Q: The target is an Imm45 family immunity protein from Gammaproteobacteria: MKKLIDHPEGFASHGTILRFPAEWPYEDIVDMMLISIPDGDSEFGLVVTTGHKAGLILVKLPGECESPFGRGVRHEWLISNWDKWIYPECNASDVHFMENYPPASSERGRTT

The starting antibody Fv, numbered sequentially along each chain, is: VH: QVQLVQSGAEVKKPGSSVKVSCKASGYIHIRQVISWVRQAPGQGLEYLGYIIFRNGSTNYNEKFKGRVTITADKSTSTAYMELSSLRSEDTAVYYCARGLYYFGDITGMKVWGQGTMVTVSS VL: DVVMTQSPLSLPVTLGQPASISCRSSQSLVHSDGDTLLNWFQQRPGQSPRRLIYKVSKRSSGVPDRFSGSGSGTDFTLKISRVEAEDVGVYYCMQNLQLPLTFGQGTKLEIK

A model of the two together, with the target as the first chain:
């Protein structure tokens, strides 16, 4: 996984996994997936994909998060708005990302 | 990081009311919960209630039934706690504390305000 | 209401020595997700409370590793492996499983 703050000019599409340190009611590490939500100010939201809160939608992201060229959510926006919109209990500097979960191929690669 | 700044100390007469403010610096998180806790001189901590900013939902400790009202103003990022029918035993430092609300779960009071001394005397 | 009972209420300790504070709840603090929702707070003289420990044993950010929490069900312990002068204050356990939120009576830690 890559550190989000090391790629400020990048973009996140649907399926992007954000992994970061967390506290209860999440586990010590939580994953959230960027998902497509057609009903909102933007096409994007975040769903929890790990632990006891998996499957719950955290937030519908505002229209200003989107790339002007349809490339997805701007990394710069995620970094600058992390505390307000996503998870104020960790720093954006502690967030890692990957473009997708790897395809299922073994017990070690299990995802939900 | 978020800071909570409370209004200044107050001196009140028995039977009156007090309203303490608690302003969150910088921003309102959509899942913000402000809890209120008091501490009488030399005593322990006592929970009064909370408010969820998103929908205005409140919870009150039954011990204070009918005397505590907690409100929030989203436009100013400020929560208020009003205690009515004041008695001398209501003399205490009143704290606000922030947690977050996640799908029915409320995190424990991670960030605290500086406290507001309320003195009730004739 | 869940009653939280601390012992001892006063704890004089020699600098550099260990300290141990007990907390007992009148009911199990185990959440439906299997986590136990017991917290420890420190209040230094003239200051606001500060969260030290959540979920029985998890240190909040910036809390020194000389603080540790343990326990299960209804019986919990906060330990300080080597007391420093800055550790003077009152320590509270608190449960956030059920409303109203409830605190222990407090344990005043003093240097001998």

A: All structures and binding outcomes here are computed predictions, not measurements.

Q: With H: and L: marking the antibody's heavy and light chains, and target residues unprefixed, what does H:His29Ser do in CDR-H1?

A: It ranks far better and becomes the baseline. Histidine lies against Lys84 and Pro88, while serine keeps only Pro88. H:Ile30 moves from Val59 to Lys84, and H:Phe103 gains Tyr26 and Val48. The smaller residue may let these hydrophobic side chains settle more snugly.

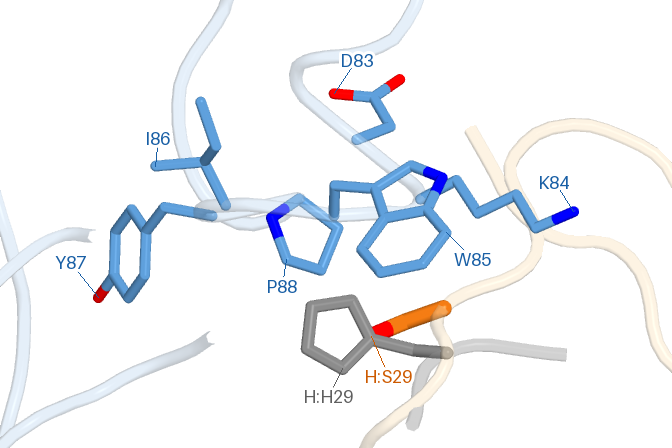
H:His29Ser beside target residues Asp83 to Pro88, with the old side chain gray, the new one orange and the target blue. Here and below, any dashes link polar atoms that lie close in one sampled model; the discussion ignores those that don't recur across predictions.

Q: What about H:Thr107Ser in CDR-H3?

A: This ranks lower than the baseline. Threonine rests against Trp24, which serine only grazes, so the missing methyl group probably supplies useful packing.

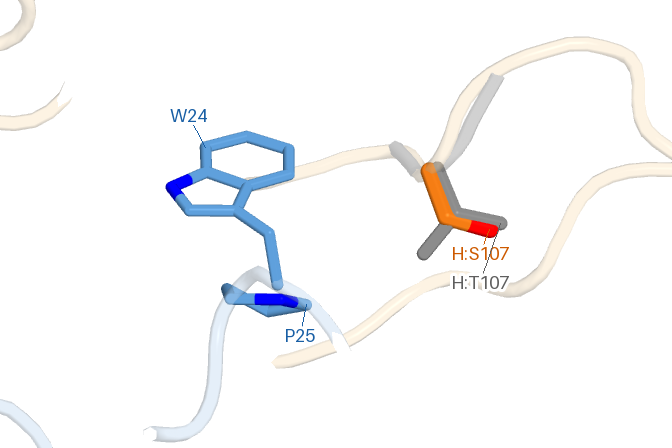
H:Thr107Ser near target Trp24 and Pro25.

Q: How does H:Ser29Gln compare?

A: It is a poorer predicted binder, so serine stays. Glutamine keeps the Pro88 contact and hydrogen-bonds to the Asp83 backbone, while H:Arg31 gains a bond to the Trp85 backbone. However, H:Thr107 loses Trp24. A small side chain seems to matter more here than extra hydrogen bonds.

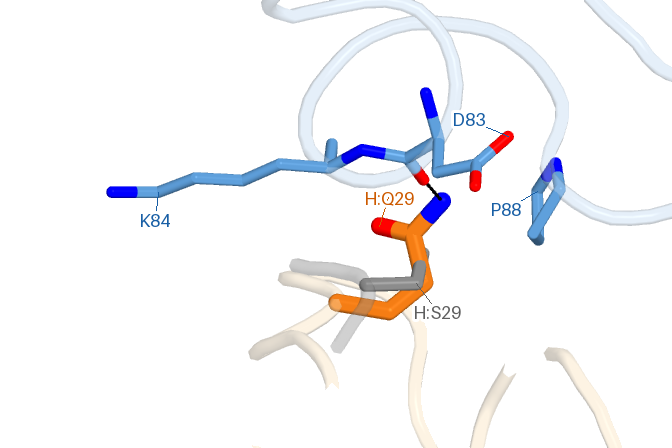
H:Ser29Gln with target Asp83, Lys84 and Pro88.

Q: And H:Arg98Tyr in CDR-H3?

A: The design ranks worse. Arginine forms a salt bridge with Glu89, whereas neutral tyrosine finds no lasting contact, and H:Thr107 again loses Trp24. The broken charge pair is a likely cause.

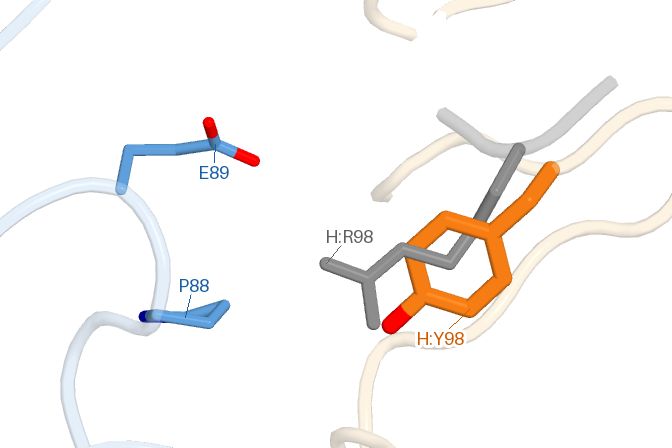
H:Arg98Tyr near target Pro88 and Glu89.

Q: What happens with H:Ile106Val in the same loop?

A: It ranks about the same and is not kept. Both side chains only brush Trp24, so trimming one carbon changes little at the interface.

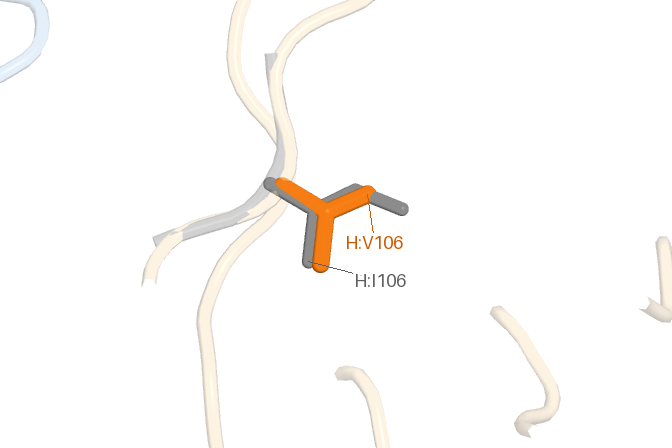
H:Ile106Val, with no target residue close enough to draw.

Q: How does the neighboring H:Asp105Tyr fare?

A: It ranks far lower. Both residues lie against Trp24 and Pro25, but aspartate's salt bridge to Lys53 becomes simple packing. H:Phe103 also loses Lys53, and L:His31 loses Trp24. A new salt bridge from L:Asp33 to Lys53 and a hydrogen bond from L:Asp35 to Trp24 do not compensate, suggesting that this spot suits a compact acid.

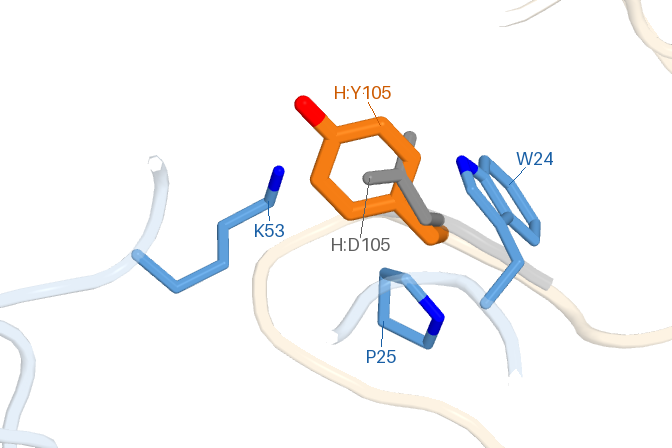
H:Asp105Tyr with target Trp24, Pro25 and Lys53.

Q: What does H:Arg31Ser + H:Phe103Tyr do across CDR-H1 and CDR-H3?

A: The pair makes a poorer predicted binder. Serine gives up arginine's packing and backbone hydrogen bond at Leu58. Tyrosine keeps Leu56 and Ile57 and bonds to the Ile57 backbone, but loses phenylalanine's contacts with Tyr26, Val48, Lys53 and Leu58. H:Ile30 also returns from Lys84 to Val59. The hydroxyl may fit this largely hydrophobic patch poorly, though either mutation could be responsible.

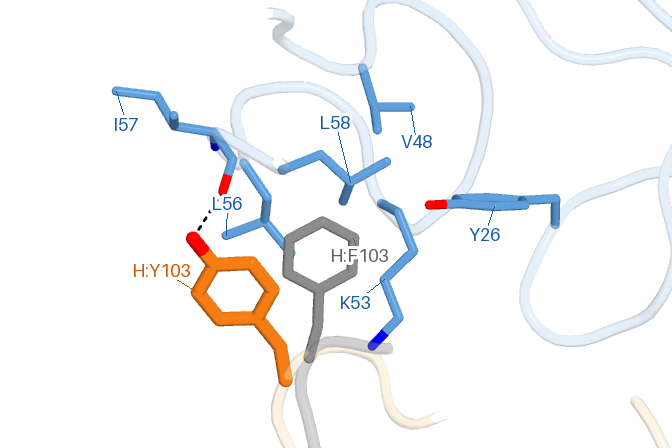
H:Phe103Tyr among target Tyr26, Val48, Lys53 and Leu56 to Leu58.

Q: And H:Thr107Ile + L:Asp35Tyr, in CDR-H3 and CDR-L1?

A: Together they rank far worse. Both positions retain Trp24, isoleucine adds Pro25, and tyrosine adds His52 and a hydrogen bond to Glu27. These gains do not explain the drop, and the trial cannot separate the two mutations.

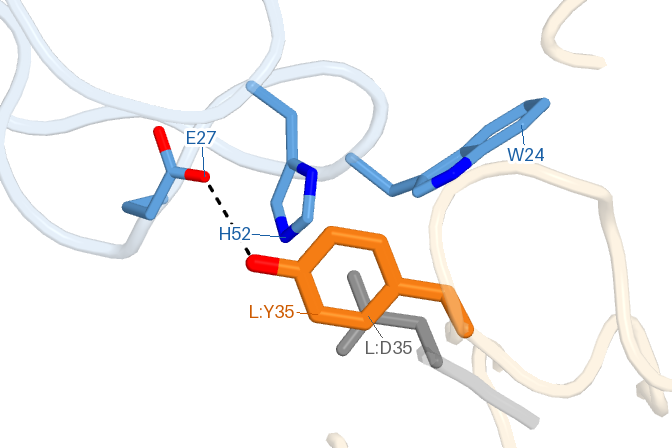
L:Asp35Tyr with target Trp24, Glu27 and His52.

Q: What comes of L:Lys58Asp in CDR-L2?

A: The variant ranks lower. Lysine's salt bridge with Asp28 disappears, and aspartate makes no stable contact in its place. Putting one acid near another may add repulsion.

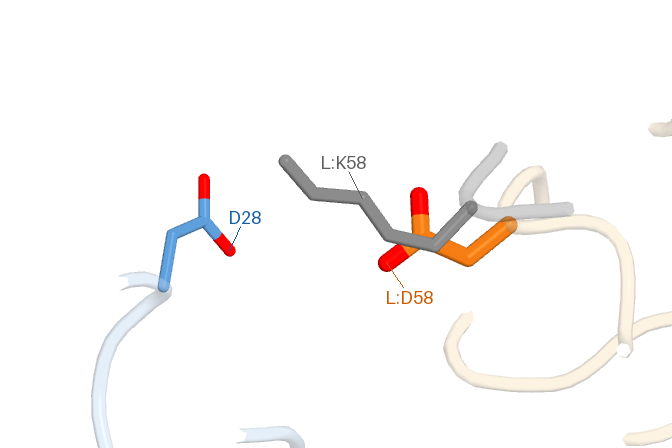
L:Lys58Asp near target Asp28.

Q: How about L:Leu37Tyr in CDR-L1?

A: It is a far poorer predicted binder. Leucine sits against Trp24, but the variant cannot be placed reliably on the target, so its contacts are unknown. The larger ring may crowd Trp24.

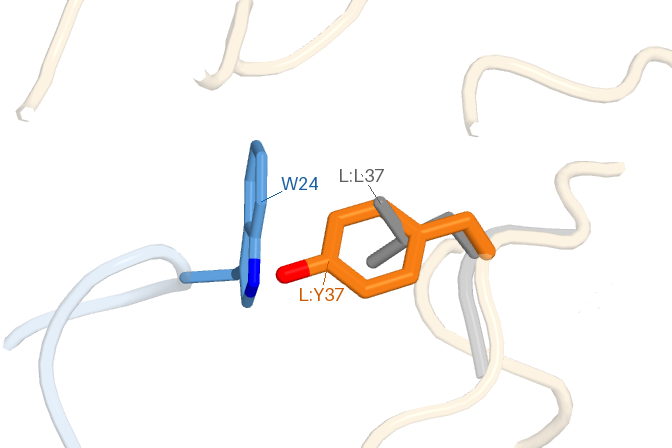
L:Leu37Tyr overlaid on the baseline's pose, beside target Trp24.

Q: What is the effect of H:Gly108Ser + L:Leu101Thr, in CDR-H3 and CDR-L3?

A: This pair ranks higher, and both mutations join the baseline. Neither position touches the target consistently before or after, so contacts offer no explanation. An effect on loop shape is possible, and neither mutation can be credited alone.

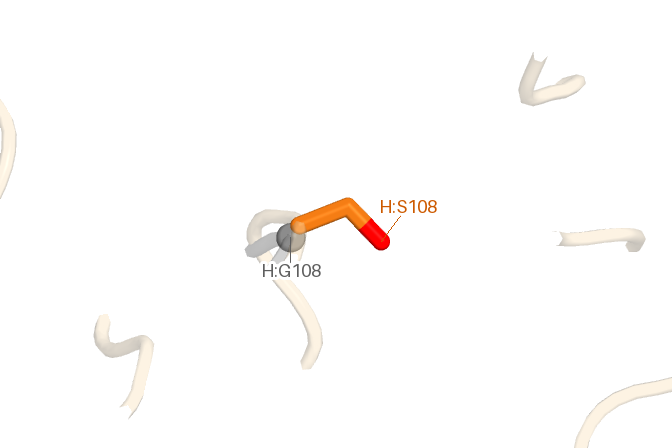
H:Gly108Ser, with no target residue within drawing range.

Q: And L:Ser32Arg in CDR-L1?

A: It ranks about level with the baseline, which keeps serine. Serine skims His52 and arginine finds no regular partner, so this position seems to contribute little.

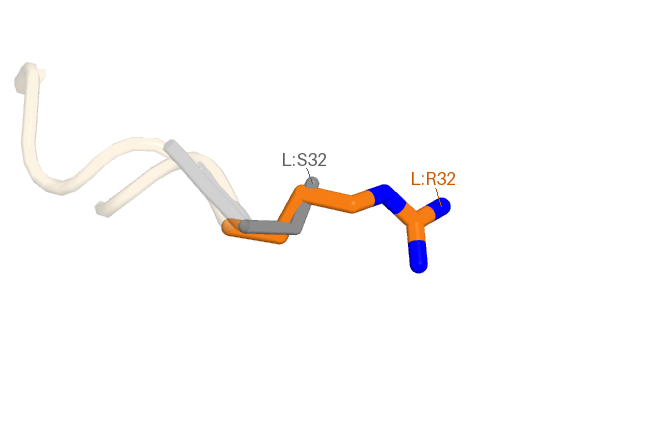
L:Ser32Arg, with no target residue near enough to show.

Q: Where does L:Asn96Trp in CDR-L3 land?

A: It ranks worse. Asparagine's faint contact with Trp24 is lost, and tryptophan establishes none of its own. So small a loss hardly explains the result, though the bulky ring might disturb nearby loops.

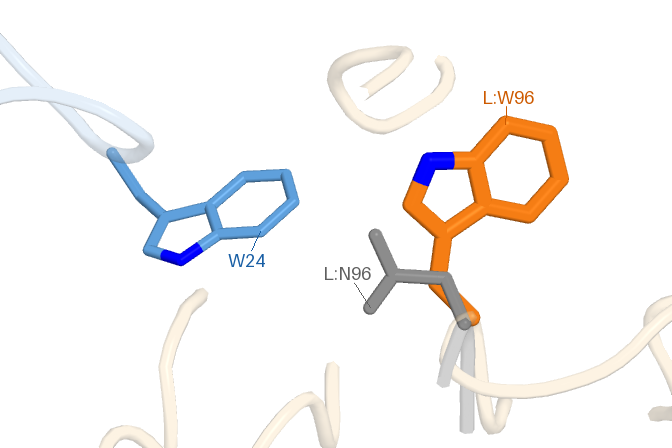
L:Asn96Trp near target Trp24.

Q: What about H:Phe103Lys?

A: That ranks far lower. Phenylalanine contacts Tyr26, Val48, Lys53, Leu56, Ile57 and Leu58. Lysine retains packing only with Leu56, although both it and H:Tyr102 gain backbone hydrogen bonds with Lys53. In keeping with the tyrosine variant, this patch appears to prefer a nonpolar ring.

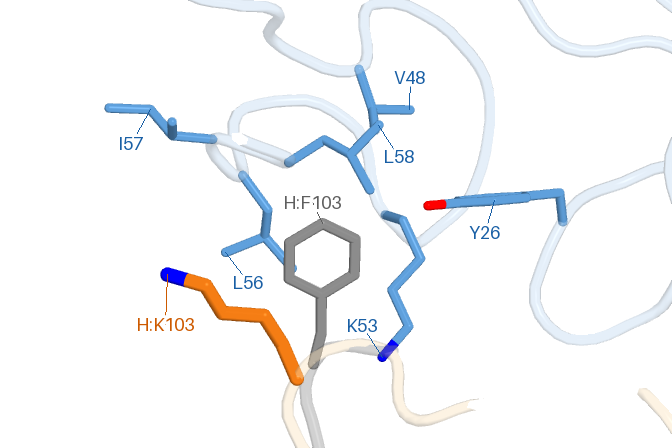
H:Phe103Lys among target Tyr26, Val48, Lys53 and Leu56 to Leu58.

Q: How does H:Tyr101Val in CDR-H3 compare?

A: It is a better predicted binder and is carried forward. Neither residue has a persistent target contact, so the cause is unclear. Valine may help shape the loop between H:Leu100 and H:Tyr102, which both meet the target.

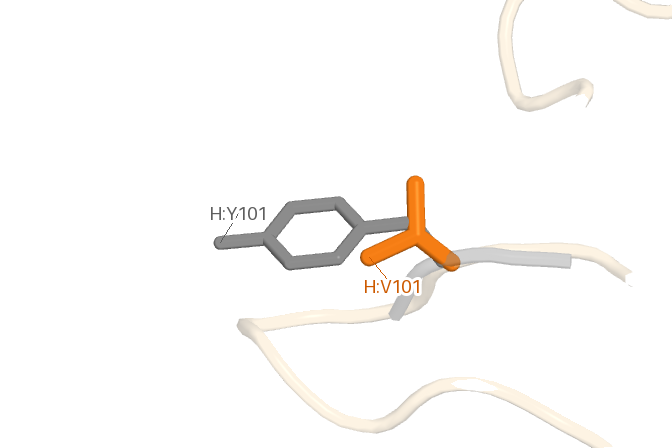
H:Tyr101Val, with no target residue close enough to appear.

Q: What does H:Ser29Arg + H:Arg98Phe do?

A: The combination ranks far worse. In this baseline, H:Ser29 lightly touches Asp83, Lys84 and Pro88, and H:Arg98 now only grazes Pro88 and Glu89. The new arginine leans on Pro88, phenylalanine just reaches Glu89, and H:Ile30 loses Lys84. Bulk at the first position and lost charge at the second would both fit earlier trials, but their shares are unknown.

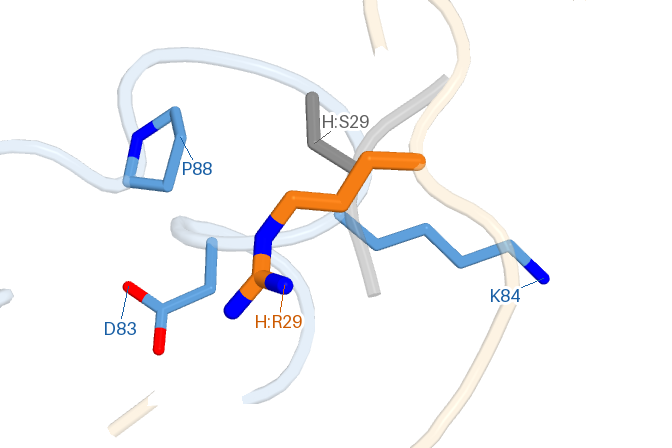
H:Ser29Arg with target Asp83, Lys84 and Pro88.

Q: And H:Ile106Asp + L:Lys58Thr?

A: The result is a far poorer predicted binder. In the baseline, isoleucine brushes Trp24 and lysine pairs with Asp28; the variant's placement is too uncertain to assign contacts. Removing a positive charge and adding a negative one may both be unfavorable near the target's acidic residues.

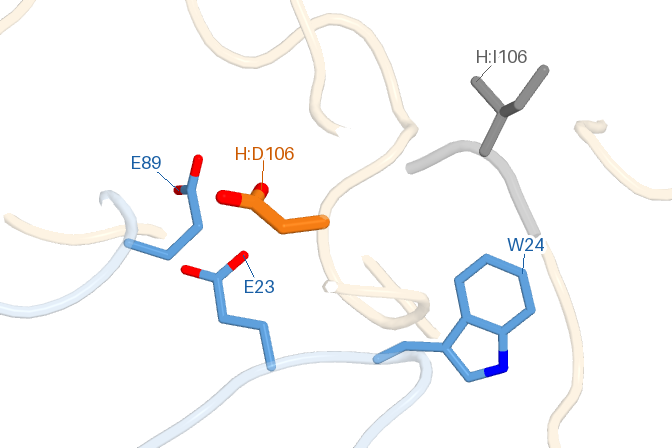
H:Ile106Asp overlaid on the baseline's pose, with target Glu23, Trp24 and Glu89.

Q: Which design ranks highest overall?

A: The one carrying H:His29Ser + H:Tyr101Val + H:Gly108Ser + L:Leu101Thr. It ranks far better than the start, and its interface is predicted with confidence.

Its sequence is: VH: QVQLVQSGAEVKKPGSSVKVSCKASGYISIRQVISWVRQAPGQGLEYLGYIIFRNGSTNYNEKFKGRVTITADKSTSTAYMELSSLRSEDTAVYYCARGLVYFGDITSMKVWGQGTMVTVSS VL: DVVMTQSPLSLPVTLGQPASISCRSSQSLVHSDGDTLLNWFQQRPGQSPRRLIYKVSKRSSGVPDRFSGSGSGTDFTLKISRVEAEDVGVYYCMQNLQLPTTFGQGTKLEIK

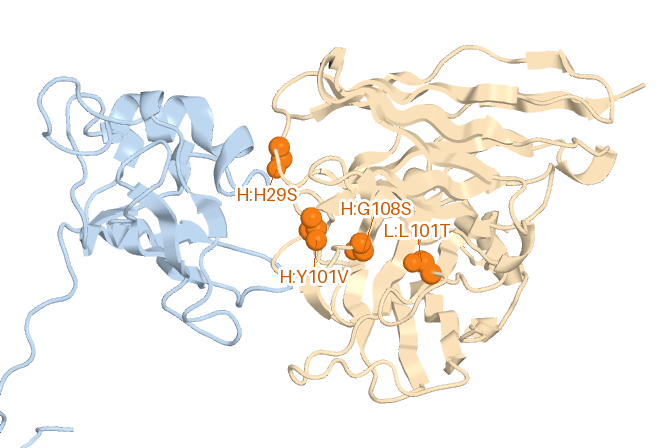
The final complex, with the target pale blue, the binder pale orange and side chains that differ from the start as orange spheres.

Q: What does this target want from a binder?

A: The predictions favor a nonpolar ring at H:Phe103 against the patch around Val48 and Leu56 to Leu58, and moderately sized side chains at L:Leu37 and H:Thr107 near Trp24. They also favor complementary charges: H:Asp105 for Lys53, L:Lys58 for Asp28, and H:Arg98 near Glu89, although that last salt bridge does not persist.

Other positions carry the modelled interface but are not varied in these trials. H:Lys110 pairs with Glu23 and Glu89, and L:Arg51 with Glu23. H:Tyr27, H:Ile30, H:Leu100 and H:Tyr102 pack along the stretch from Asp83 to Glu89, while L:His31, L:Asp33 and L:Lys55 surround Trp24.

At the edge of the interface and behind it, the predictions favor a small H:Ser29, along with H:Val101 and the pair H:Ser108 and L:Thr101. They disfavor breaking charge pairs, putting polar groups into the hydrophobic patch and adding large rings around Trp24, even when new hydrogen bonds appear.